The binder covers a largely loop-built surface on the DUF192 domain-containing protein of Alloalcanivorax marinus, where aromatic and aliphatic side chains lie among charged ones, with short stretches of helix and strand alongside. The binder is a nanobody (VHH) of 124 residues. None of these designs has been made or tested, so all structures and outcomes are computed predictions.

Target sequence: MGDPQRPVRVEVASTPEQRARGLMERDRLAADAGMLFRFDPPAPAEQGFYMYRTRIPLDIAFLDADGRILDIQTMTPCDSRVAVLCRVYRPGQGYHQALEVNAGYFQRHGIRPGDRVHPARGDTCR

Starting binder: EVQLVESGGGLVQPGGSLRLSCAASGRTSSFNYMGWYRQAPGKGRELVAGIDIRDGGTGYADSVKGRFTISRDNAKNTLYLQMNSLRPEDTAVYYCAFLNVDPHVYNPNALKYWGQGTLVTVSS

Modelled complex:
């Protein structure tokens, strides 16, 4: 993840049901853990993420097909009882993947747009 | 197939009240959210109020909190919007909508049904 010594252990969300669940209703996420969202076909620029029922703040990196980071945003929990009233976090361009991690993770490790997320082995990304 | 018909719009003075109704017919069981949206001339539609059908939770845009109340009558298959303390800025065509919403991934192409709209004008 920009730092070659810091792999991220990810759960992969590839199905509509896995993506809809996301990291909702978790009280914590381990420091080097995350969730990788995959979209086939690719997500259009207008598609984004809600923080509905997400209890912890997260960073999100939007990725192209090759794992290049297109945009990074910090997302805060939404306390609305109705998802459609939550803020939508979107990069403003099409993307193939998104990686959610604990808030502050990308800044702490010096990871910026243009850096590349590489699959390592199994459910780990670098 | 779902049909949505709004009613209750009209001309009202600032500070006044209106109650909008949305009558639904057809197959409504596949939707997980109902809502009221509004569209002022030359602007996009914005969400005003919504109900999550699963738990009955309600939510409101900041611009209408404390003034508008969304409710439903399941027996009549009808959605309501009580609008109090109306302001000129509330002038718009109001639409009800039934939605199938992914709670984590916003999809602009997700299934939505709209009514034809009802005009609310708030003016002296």
């Amino acid at each position: 993840m920009g730092d070659p010594q810091r792999p991220v252990r990810v759960e992969v969300a590839s199905t509509p049901e896995q993506r809809a669940r996301g990291l909702m209703e978790r009280d914590r996420l381990a420091a080097d853990a995350g969730m990788l969202f995959r979209f086939d076909p690719p997500a259009p620029a207008e598609q984004g993420f809600y923080m509905y029922r997400t209890r912890i703040p997260l960073d999100i990196a939007f990725l192209d097909a090759d794992g290049r980071i297109l945009d990074i945003q910090t997302m805060t929990p939404c306390d609305s009882r109705v998802a459609v009233l939550c803020r939508v976090y979107r990069p403003g361009q099409g993307y193939h993947q998104a990686l959610e991690v604990n808030a502050g993770y990308f800044q702490r490790h010096g990871i910026r747009p243009g850096d590349r997320v590489h699959p390592a082995r199994g459910d780990t990304c670098r | 197939e779902v049909q949505l018909v709004e009613s209750g719009g009209g001309l009202v003075q600032p500070g006044g009240s209106l109650r909008l109704s949305c009558a639904a017919s057809g197959r409504t069981s596949s939707f997980n959210y109902m809502g009221w949206y509004r569209q002022a001339p030359g602007k996009g539609r914005e969400l005003v109020a919504g109900i999550d059908i699963r738990d009955g939770g309600t939510g409101y845009a900041d611009s209408v909190k404390g003034r508008f109340t969304i409710s439903r009558d399941n027996a009549k298959n009808t959605l309501y919007l009580q609008m109090n303390s109306l302001r000129p800025e509330d002038t718009a065509v109001y639409y009800c909508a039934f939605l199938n919403v992914d709670p984590h991934v916003y999809n602009p192409n997700a299934l939505k049904y709209w009514g034809q709209g009802t005009l609310v004008t708030v003016s002296s």

Numbering is sequential along each chain and follows no antibody scheme. Each candidate carries substitutions in the binder's variable loops (CDRs) and is compared with the parent, the best design up to that point.

## Candidate 1

Which binds more tightly, the parent or a candidate with phenylalanine in place of Gly57, glutamine in place of Pro103 and tyrosine in place of Pro108?

Prediction: The parent, by a wide margin. In its CDR3, Pro103 rests against target Ala20 and Tyr52, and Pro108 against target Glu46 and Gln47. Gly57, in CDR2, grazes target Arg81 and Val82. The candidate cannot be placed reliably. Losing the prolines may loosen CDR3, or the aromatic rings may not fit.

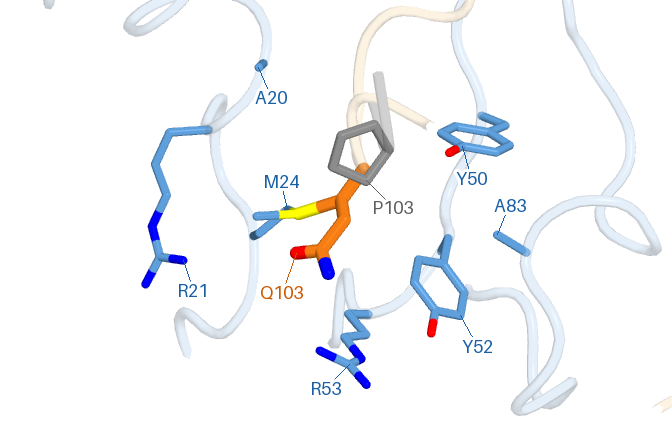
Glutamine in place of binder Pro103 near target Ala20, Met24 and Tyr52, with the old side chain gray, the new one orange and target residues blue. These views use one predicted model apiece and draw its polar contacts as dashes; the text follows the consensus of the predictions, so the two can differ.

## Candidate 2

Would you expect glutamate in place of Val105, with phenylalanine in place of Tyr106, to loosen the binder's hold?

Prediction: Yes, greatly, and no dependable complex emerges. Binder Val105 nestles among target Arg19, Phe39, Gln47 and Phe49, a partly aromatic setting where burying a charge is probably costly. Phenylalanine could in principle keep Tyr106's packing with target Tyr50 and Val88, though neither substitution is tried alone.

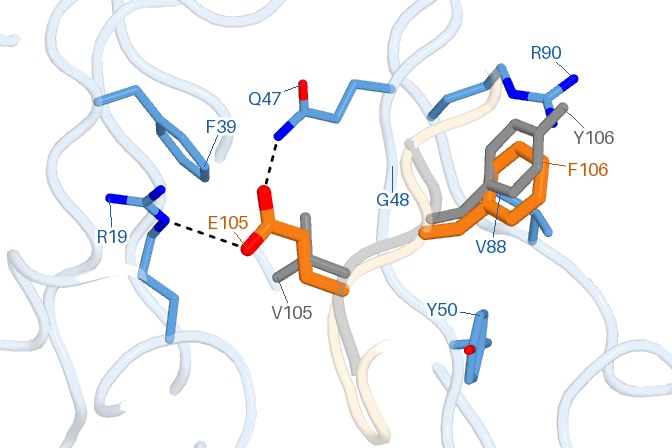
Glutamate and phenylalanine in place of binder Val105 and Tyr106, near target Phe39, Gln47 and Tyr50.

## Candidate 3

Would skipping tyrosine in place of Gly56, with leucine in place of Val101, mean missing a better binder?

Prediction: No, it binds about the same. Binder position 56 makes no lasting contact with either residue. In CDR3, Leu101 keeps valine's contact with target Val84 and also reaches target Tyr50, without evident benefit. The parent stays.

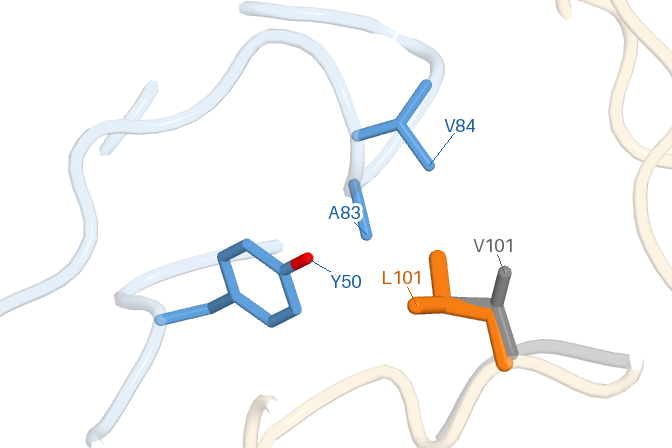
Leucine in place of binder Val101, near target Tyr50 and Val84.

## Candidate 4

Is binding lost with leucine in place of both Ile51 and Gly59?

Prediction: Yes, it declines sharply, leaving no trustworthy arrangement on the target. Both CDR2 residues originally skim target Val82, and Gly59 also skims Leu85. A leucine may need room that the glycine never did, but the pair cannot be separated.

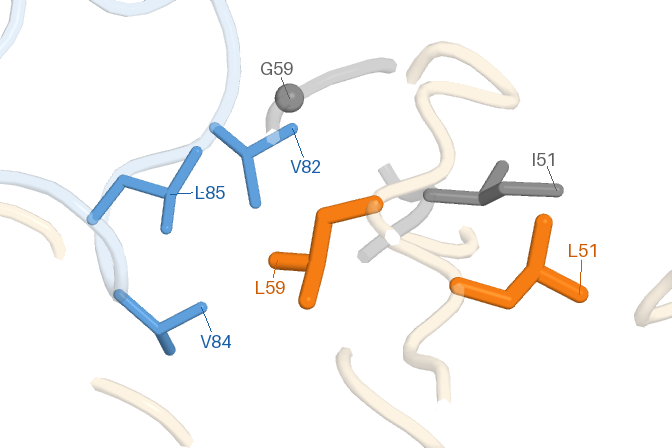
Leucine in place of binder Ile51 and Gly59, near target Val82 and Leu85.

## Candidate 5

Which way does affinity move with isoleucine in place of Val105?

Prediction: It stays about level. Isoleucine meets the same target residues, Arg19, Phe39, Gln47 and Phe49, while binder Pro103 picks up target Met24. The site seems to accept either branched hydrophobic residue, and valine remains.

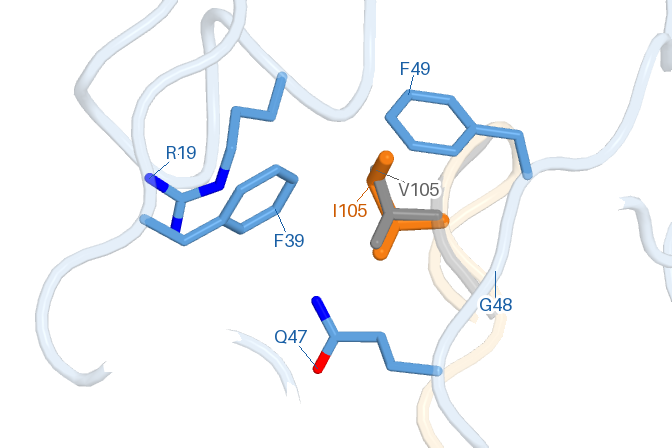
Isoleucine in place of binder Val105, near target Arg19, Phe39 and Phe49.

## Candidate 6

True or false: proline in place of Arg54 strengthens binding.

Prediction: True, binding improves. Neither residue at this CDR2 position stays in touch with the target, yet binder Tyr33 gains contact with target Val84, and binder Pro103 with target Met24. Proline restricts the backbone, so it may help indirectly by steadying the loop. This candidate becomes the parent.

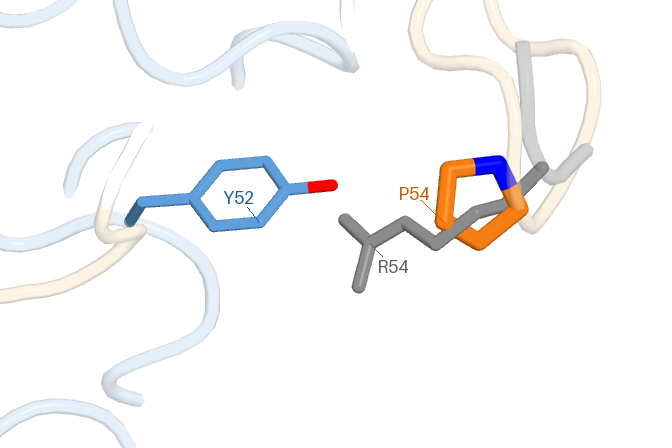
Proline in place of binder Arg54, with target Tyr52.

## Candidate 7

Which binds more tightly, the parent or a candidate with threonine in place of Asp102?

Prediction: The parent does. Threonine keeps this CDR3 position against target Ala20, and binder His104 even gains a backbone hydrogen bond to Ala20 and contact with target Met24. These contacts do not explain the decline.

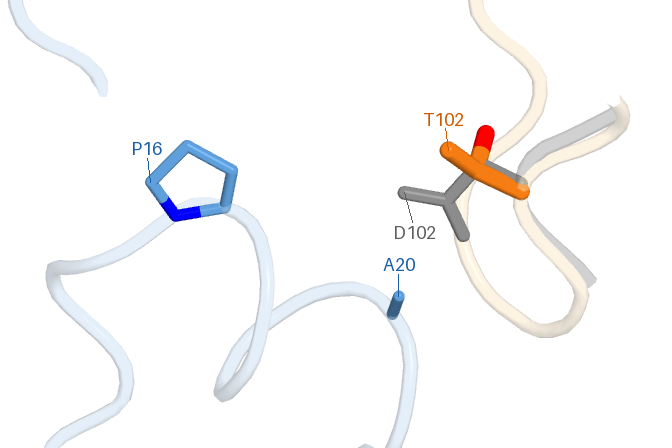
Threonine in place of binder Asp102, near target Pro16 and Ala20.

## Candidate 8

Would you expect a looser hold with asparagine in place of Asp52, serine in place of Asp102 and arginine in place of His104?

Prediction: No, it tightens. Binder Arg104 turns histidine's hydrogen bond with target Glu100 into a salt bridge and keeps the bonds to the backbone of target Tyr50. It still meets target Ala20, and exchanges Gly22, Phe37 and Phe49 for Met24.

Binder Asn52 hydrogen-bonds to target Tyr52, which aspartate only brushed. Binder Ser102 eases away from target Ala20, and binder Val105 loses target Phe39. The new polar pairings plausibly help, but the credit belongs to the set, and all three substitutions carry forward.

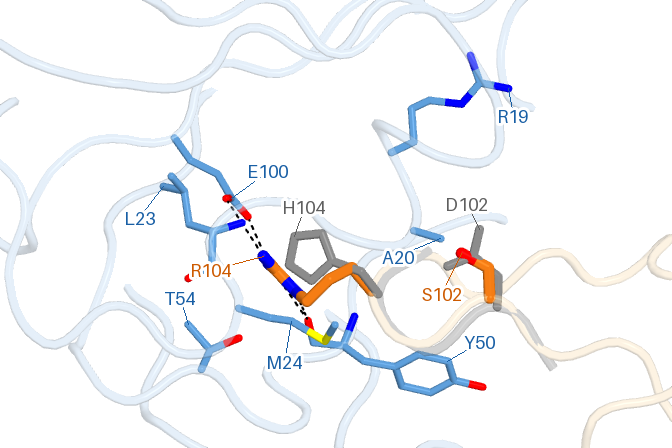
Arginine and serine in place of binder His104 and Asp102, near target Ala20, Tyr50 and Glu100.

## Candidate 9

Would passing over isoleucine in place of Val105 in this new parent mean missing a better binder?

Prediction: No, binding is much the same. The larger side chain recovers target Phe39 while keeping Arg19, Gln47 and Phe49. The added contact brings no clear gain, so valine stays.

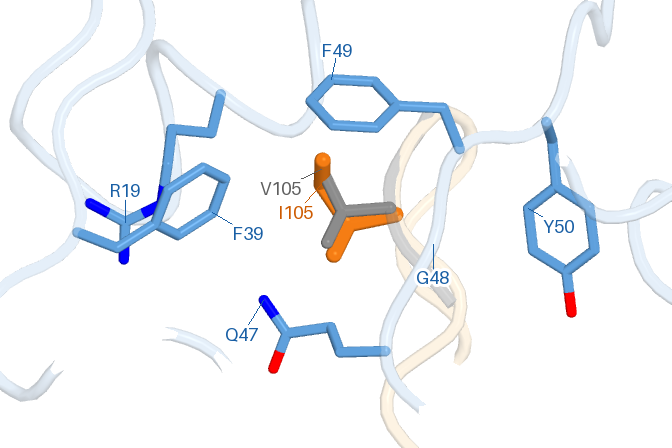
Isoleucine in place of binder Val105, near target Phe39, Gln47 and Phe49.

## Candidate 10

Is binding lost with glutamine in place of Asn52 and leucine in place of Gly59?

Prediction: Yes, it falls steeply. Binder Gln52 keeps the hydrogen bond to target Tyr52, adds one to the backbone of target Ala83 and meets Val82, which Leu59 only grazes. However, binder Tyr33 loses target Val84, and framework Leu47 loses both Val84 and Leu85. The added bulk may lever the binder off this hydrophobic patch.

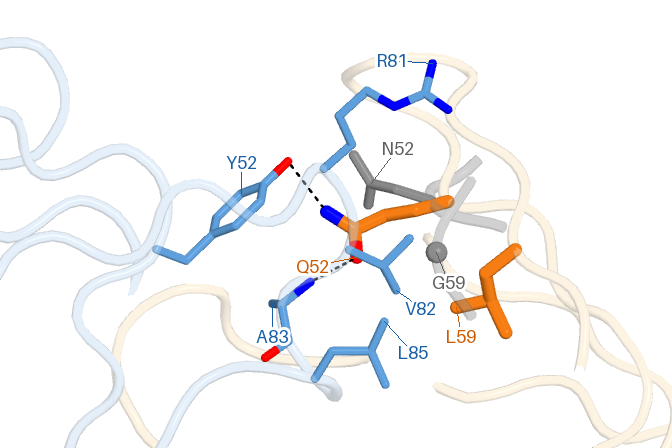
Glutamine and leucine in place of binder Asn52 and Gly59, near target Tyr52, Val82 and Leu85.

## Candidate 11

Which way does affinity move with aspartate in place of Tyr33 and lysine in place of Arg104?

Prediction: Far downward. Binder Lys104 preserves the salt bridge to target Glu100 and the backbone bonds to Tyr50, trading Met24 for Arg19, Phe37 and Phe49. In CDR1, Asp33 only skims target Val82 and Val84, where tyrosine lay snugly. A charge beside these valines is a plausible cost, although lysine may contribute.

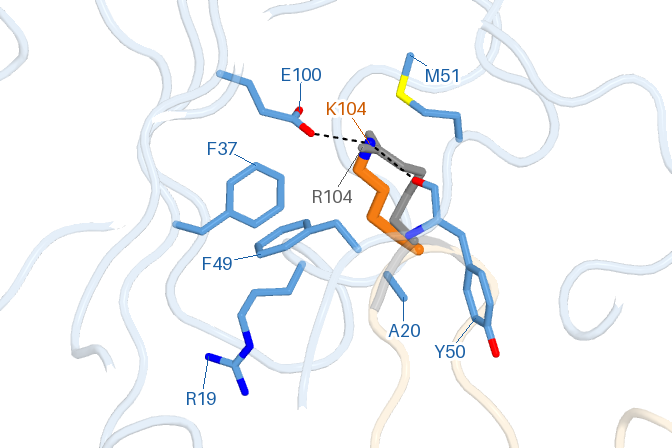
Lysine in place of binder Arg104, near target Phe37, Tyr50 and Glu100.

## Candidate 12

True or false: valine in place of Asp55, serine in place of Thr58 and leucine in place of Pro108 together strengthen binding.

Prediction: False, it becomes much weaker. Valine cannot make binder Asp55's salt bridge with target Arg53, while Ser58 stays marginal, like threonine. Binder Leu108 keeps target Glu46 but loses Gln47, which binder Asn107 now hydrogen-bonds, and binder Tyr106 slips off Glu46. The lost charge pair and the lost proline are both suspects.

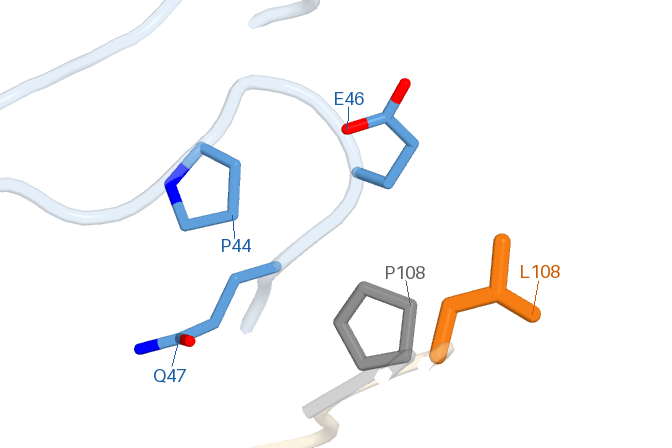
Leucine in place of binder Pro108, near target Glu46 and Gln47.

## Candidate 13

Which binds more tightly, the parent or a candidate with valine in place of Tyr106 and leucine in place of Pro108?

Prediction: The parent, by far. Binder Val106 retains the backbone bond to target Gly48 and contact with Tyr50 and Val88, but misses Glu46. Binder Leu108 loses target Gln47 and only brushes Glu46. Small gains by neighboring residues do not compensate, suggesting that this end of CDR3 fits better with its original rings.

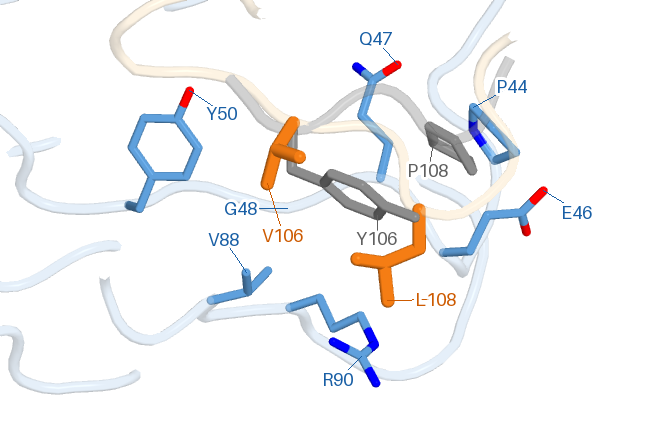
Valine and leucine in place of binder Tyr106 and Pro108, near target Glu46, Tyr50 and Val88.

## Candidate 14

Would you expect isoleucine in place of Val101, with leucine in place of Arg104, to loosen the hold?

Prediction: Yes, severely, with no credible bound structure. Isoleucine is a modest change beside target Val84. Leucine at binder position 104 can offer target Glu100 neither a charge nor a side-chain hydrogen bond, making it the likelier cause.

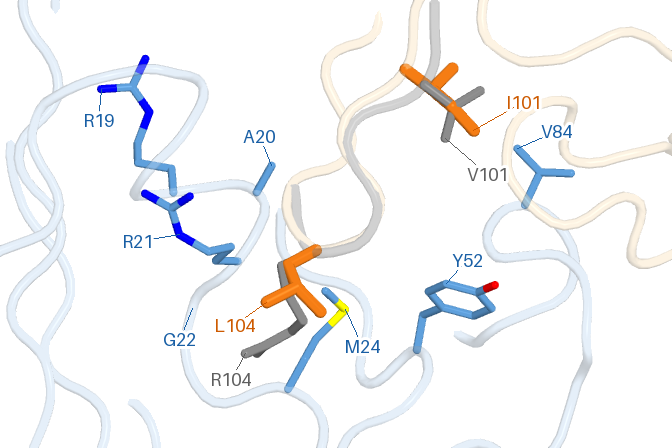
Leucine and isoleucine in place of binder Arg104 and Val101, near target Ala20, Met24 and Val84.

## Candidate 15

Would leaving out serine in place of Gly57 mean missing a better binder?

Prediction: No, binding declines. Like glycine, binder Ser57 only grazes target Arg81 and Val82, and it adds a glancing contact with Arg53. The contacts reveal little, but CDR2 may need a backbone shape that glycine adopts more easily.

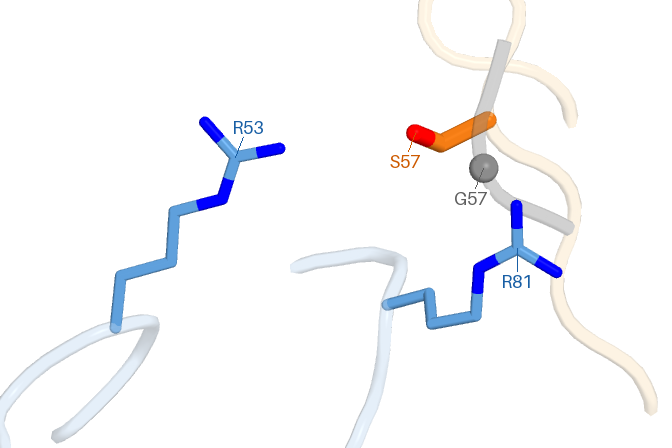
Serine in place of binder Gly57, near target Arg53 and Arg81.

## Candidate 16

Is binding lost with valine in place of Tyr33 and isoleucine in place of Thr58?

Prediction: No, it improves. Binder Val33 touches target Val82 and Val84 more lightly than tyrosine, while binder Leu99 now settles against Val84. Ile58, like threonine, just reaches target Arg81 and Val82. A smaller nonpolar residue at 33 may let the patch close differently, though either substitution could be responsible. Both enter the parent.

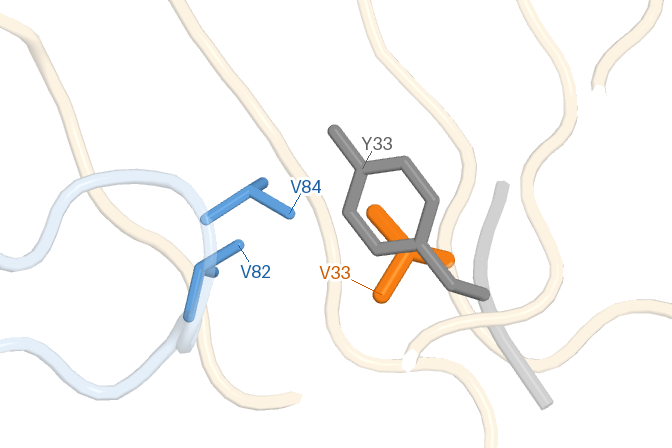
Valine in place of binder Tyr33, near target Val82 and Val84.

## Candidate 17

Which way does affinity move with asparagine in place of Ser102?

Prediction: It hardly moves. Binder Asn102 sits more firmly against target Ala20, while binder Val105 loses target Arg19. The two effects may cancel, and serine is retained.

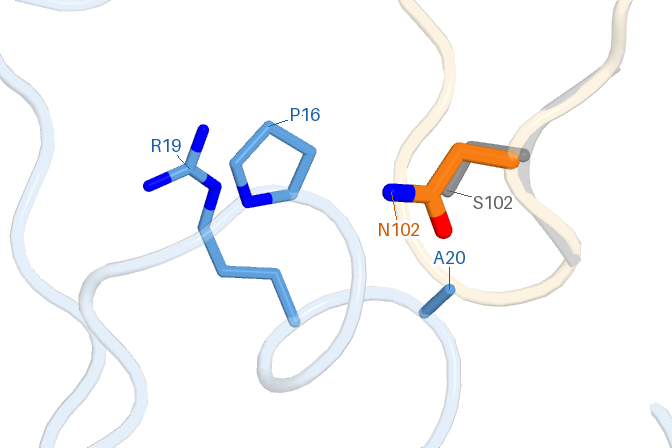
Asparagine in place of binder Ser102, near target Arg19 and Ala20.

## Candidate 18

True or false: tyrosine in place of Gly50, with serine in place of Gly57, strengthens binding.

Prediction: False, it weakens greatly. Where both glycines made only faint contact, binder Tyr50 covers target Val82, Val84 and Leu85, and Ser57 hydrogen-bonds to the backbone of target Arg81. Yet binder Leu47 and Leu99 both lose target Val84, so the ring may be displacing them. Serine is also unfavorable alone in an earlier parent.

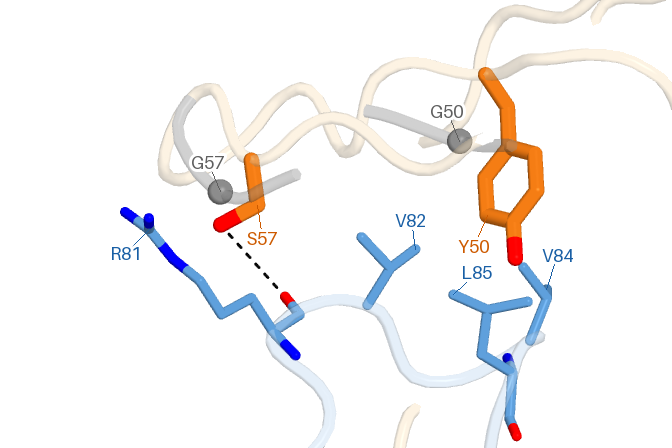
Tyrosine and serine in place of binder Gly50 and Gly57, near target Arg81, Val84 and Leu85.

## The best design and what the target wants

Candidate 16 is the best overall, predicted to bind far better than the start. Its substitutions give it Val33, Asn52, Pro54, Ile58, Ser102 and Arg104.

Final binder: EVQLVESGGGLVQPGGSLRLSCAASGRTSSFNVMGWYRQAPGKGRELVAGINIPDGGIGYADSVKGRFTISRDNAKNTLYLQMNSLRPEDTAVYYCAFLNVSPRVYNPNALKYWGQGTLVTVSS

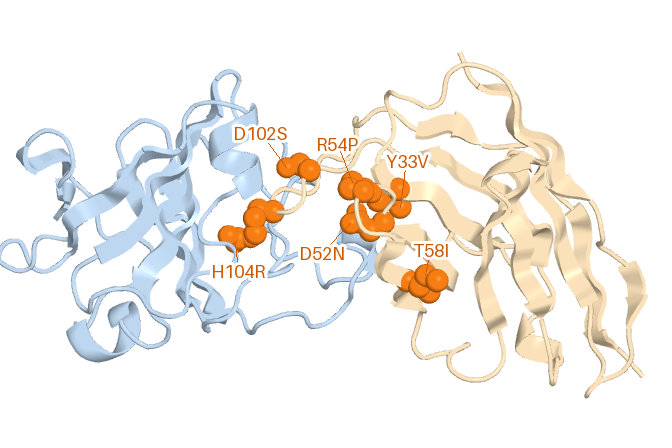
The whole final complex, with the target pale blue, the binder pale orange and side chains that differ from the start shown as orange spheres.

The predictions favor an interface carried mainly by CDR3, with binder positions 104 and 106 hydrogen-bonded to the backbone of target Tyr50 and Gly48. Position 104 appears to need a polar partner for target Glu100, with arginine in the best design. Position 105 suits valine or isoleucine beside target Phe49. Pro103, Tyr106 and Pro108 are worth keeping, although they are only ever replaced in combinations.

On target Val84 and Leu85, the predictions favor hydrophobic packing from binder Leu47, Leu99 and Val101, with an uncharged residue at 33. In CDR2 they favor proline at 54, aspartate at 55 facing target Arg53, and glycine at 57.

They argue against threonine at binder position 102 and, less certainly, against bulk at 50 and 59 or negative charge at 33 and 105. Extra contacts alone do not raise predicted affinity here, particularly when they come at the expense of existing packing on the target's hydrophobic patch.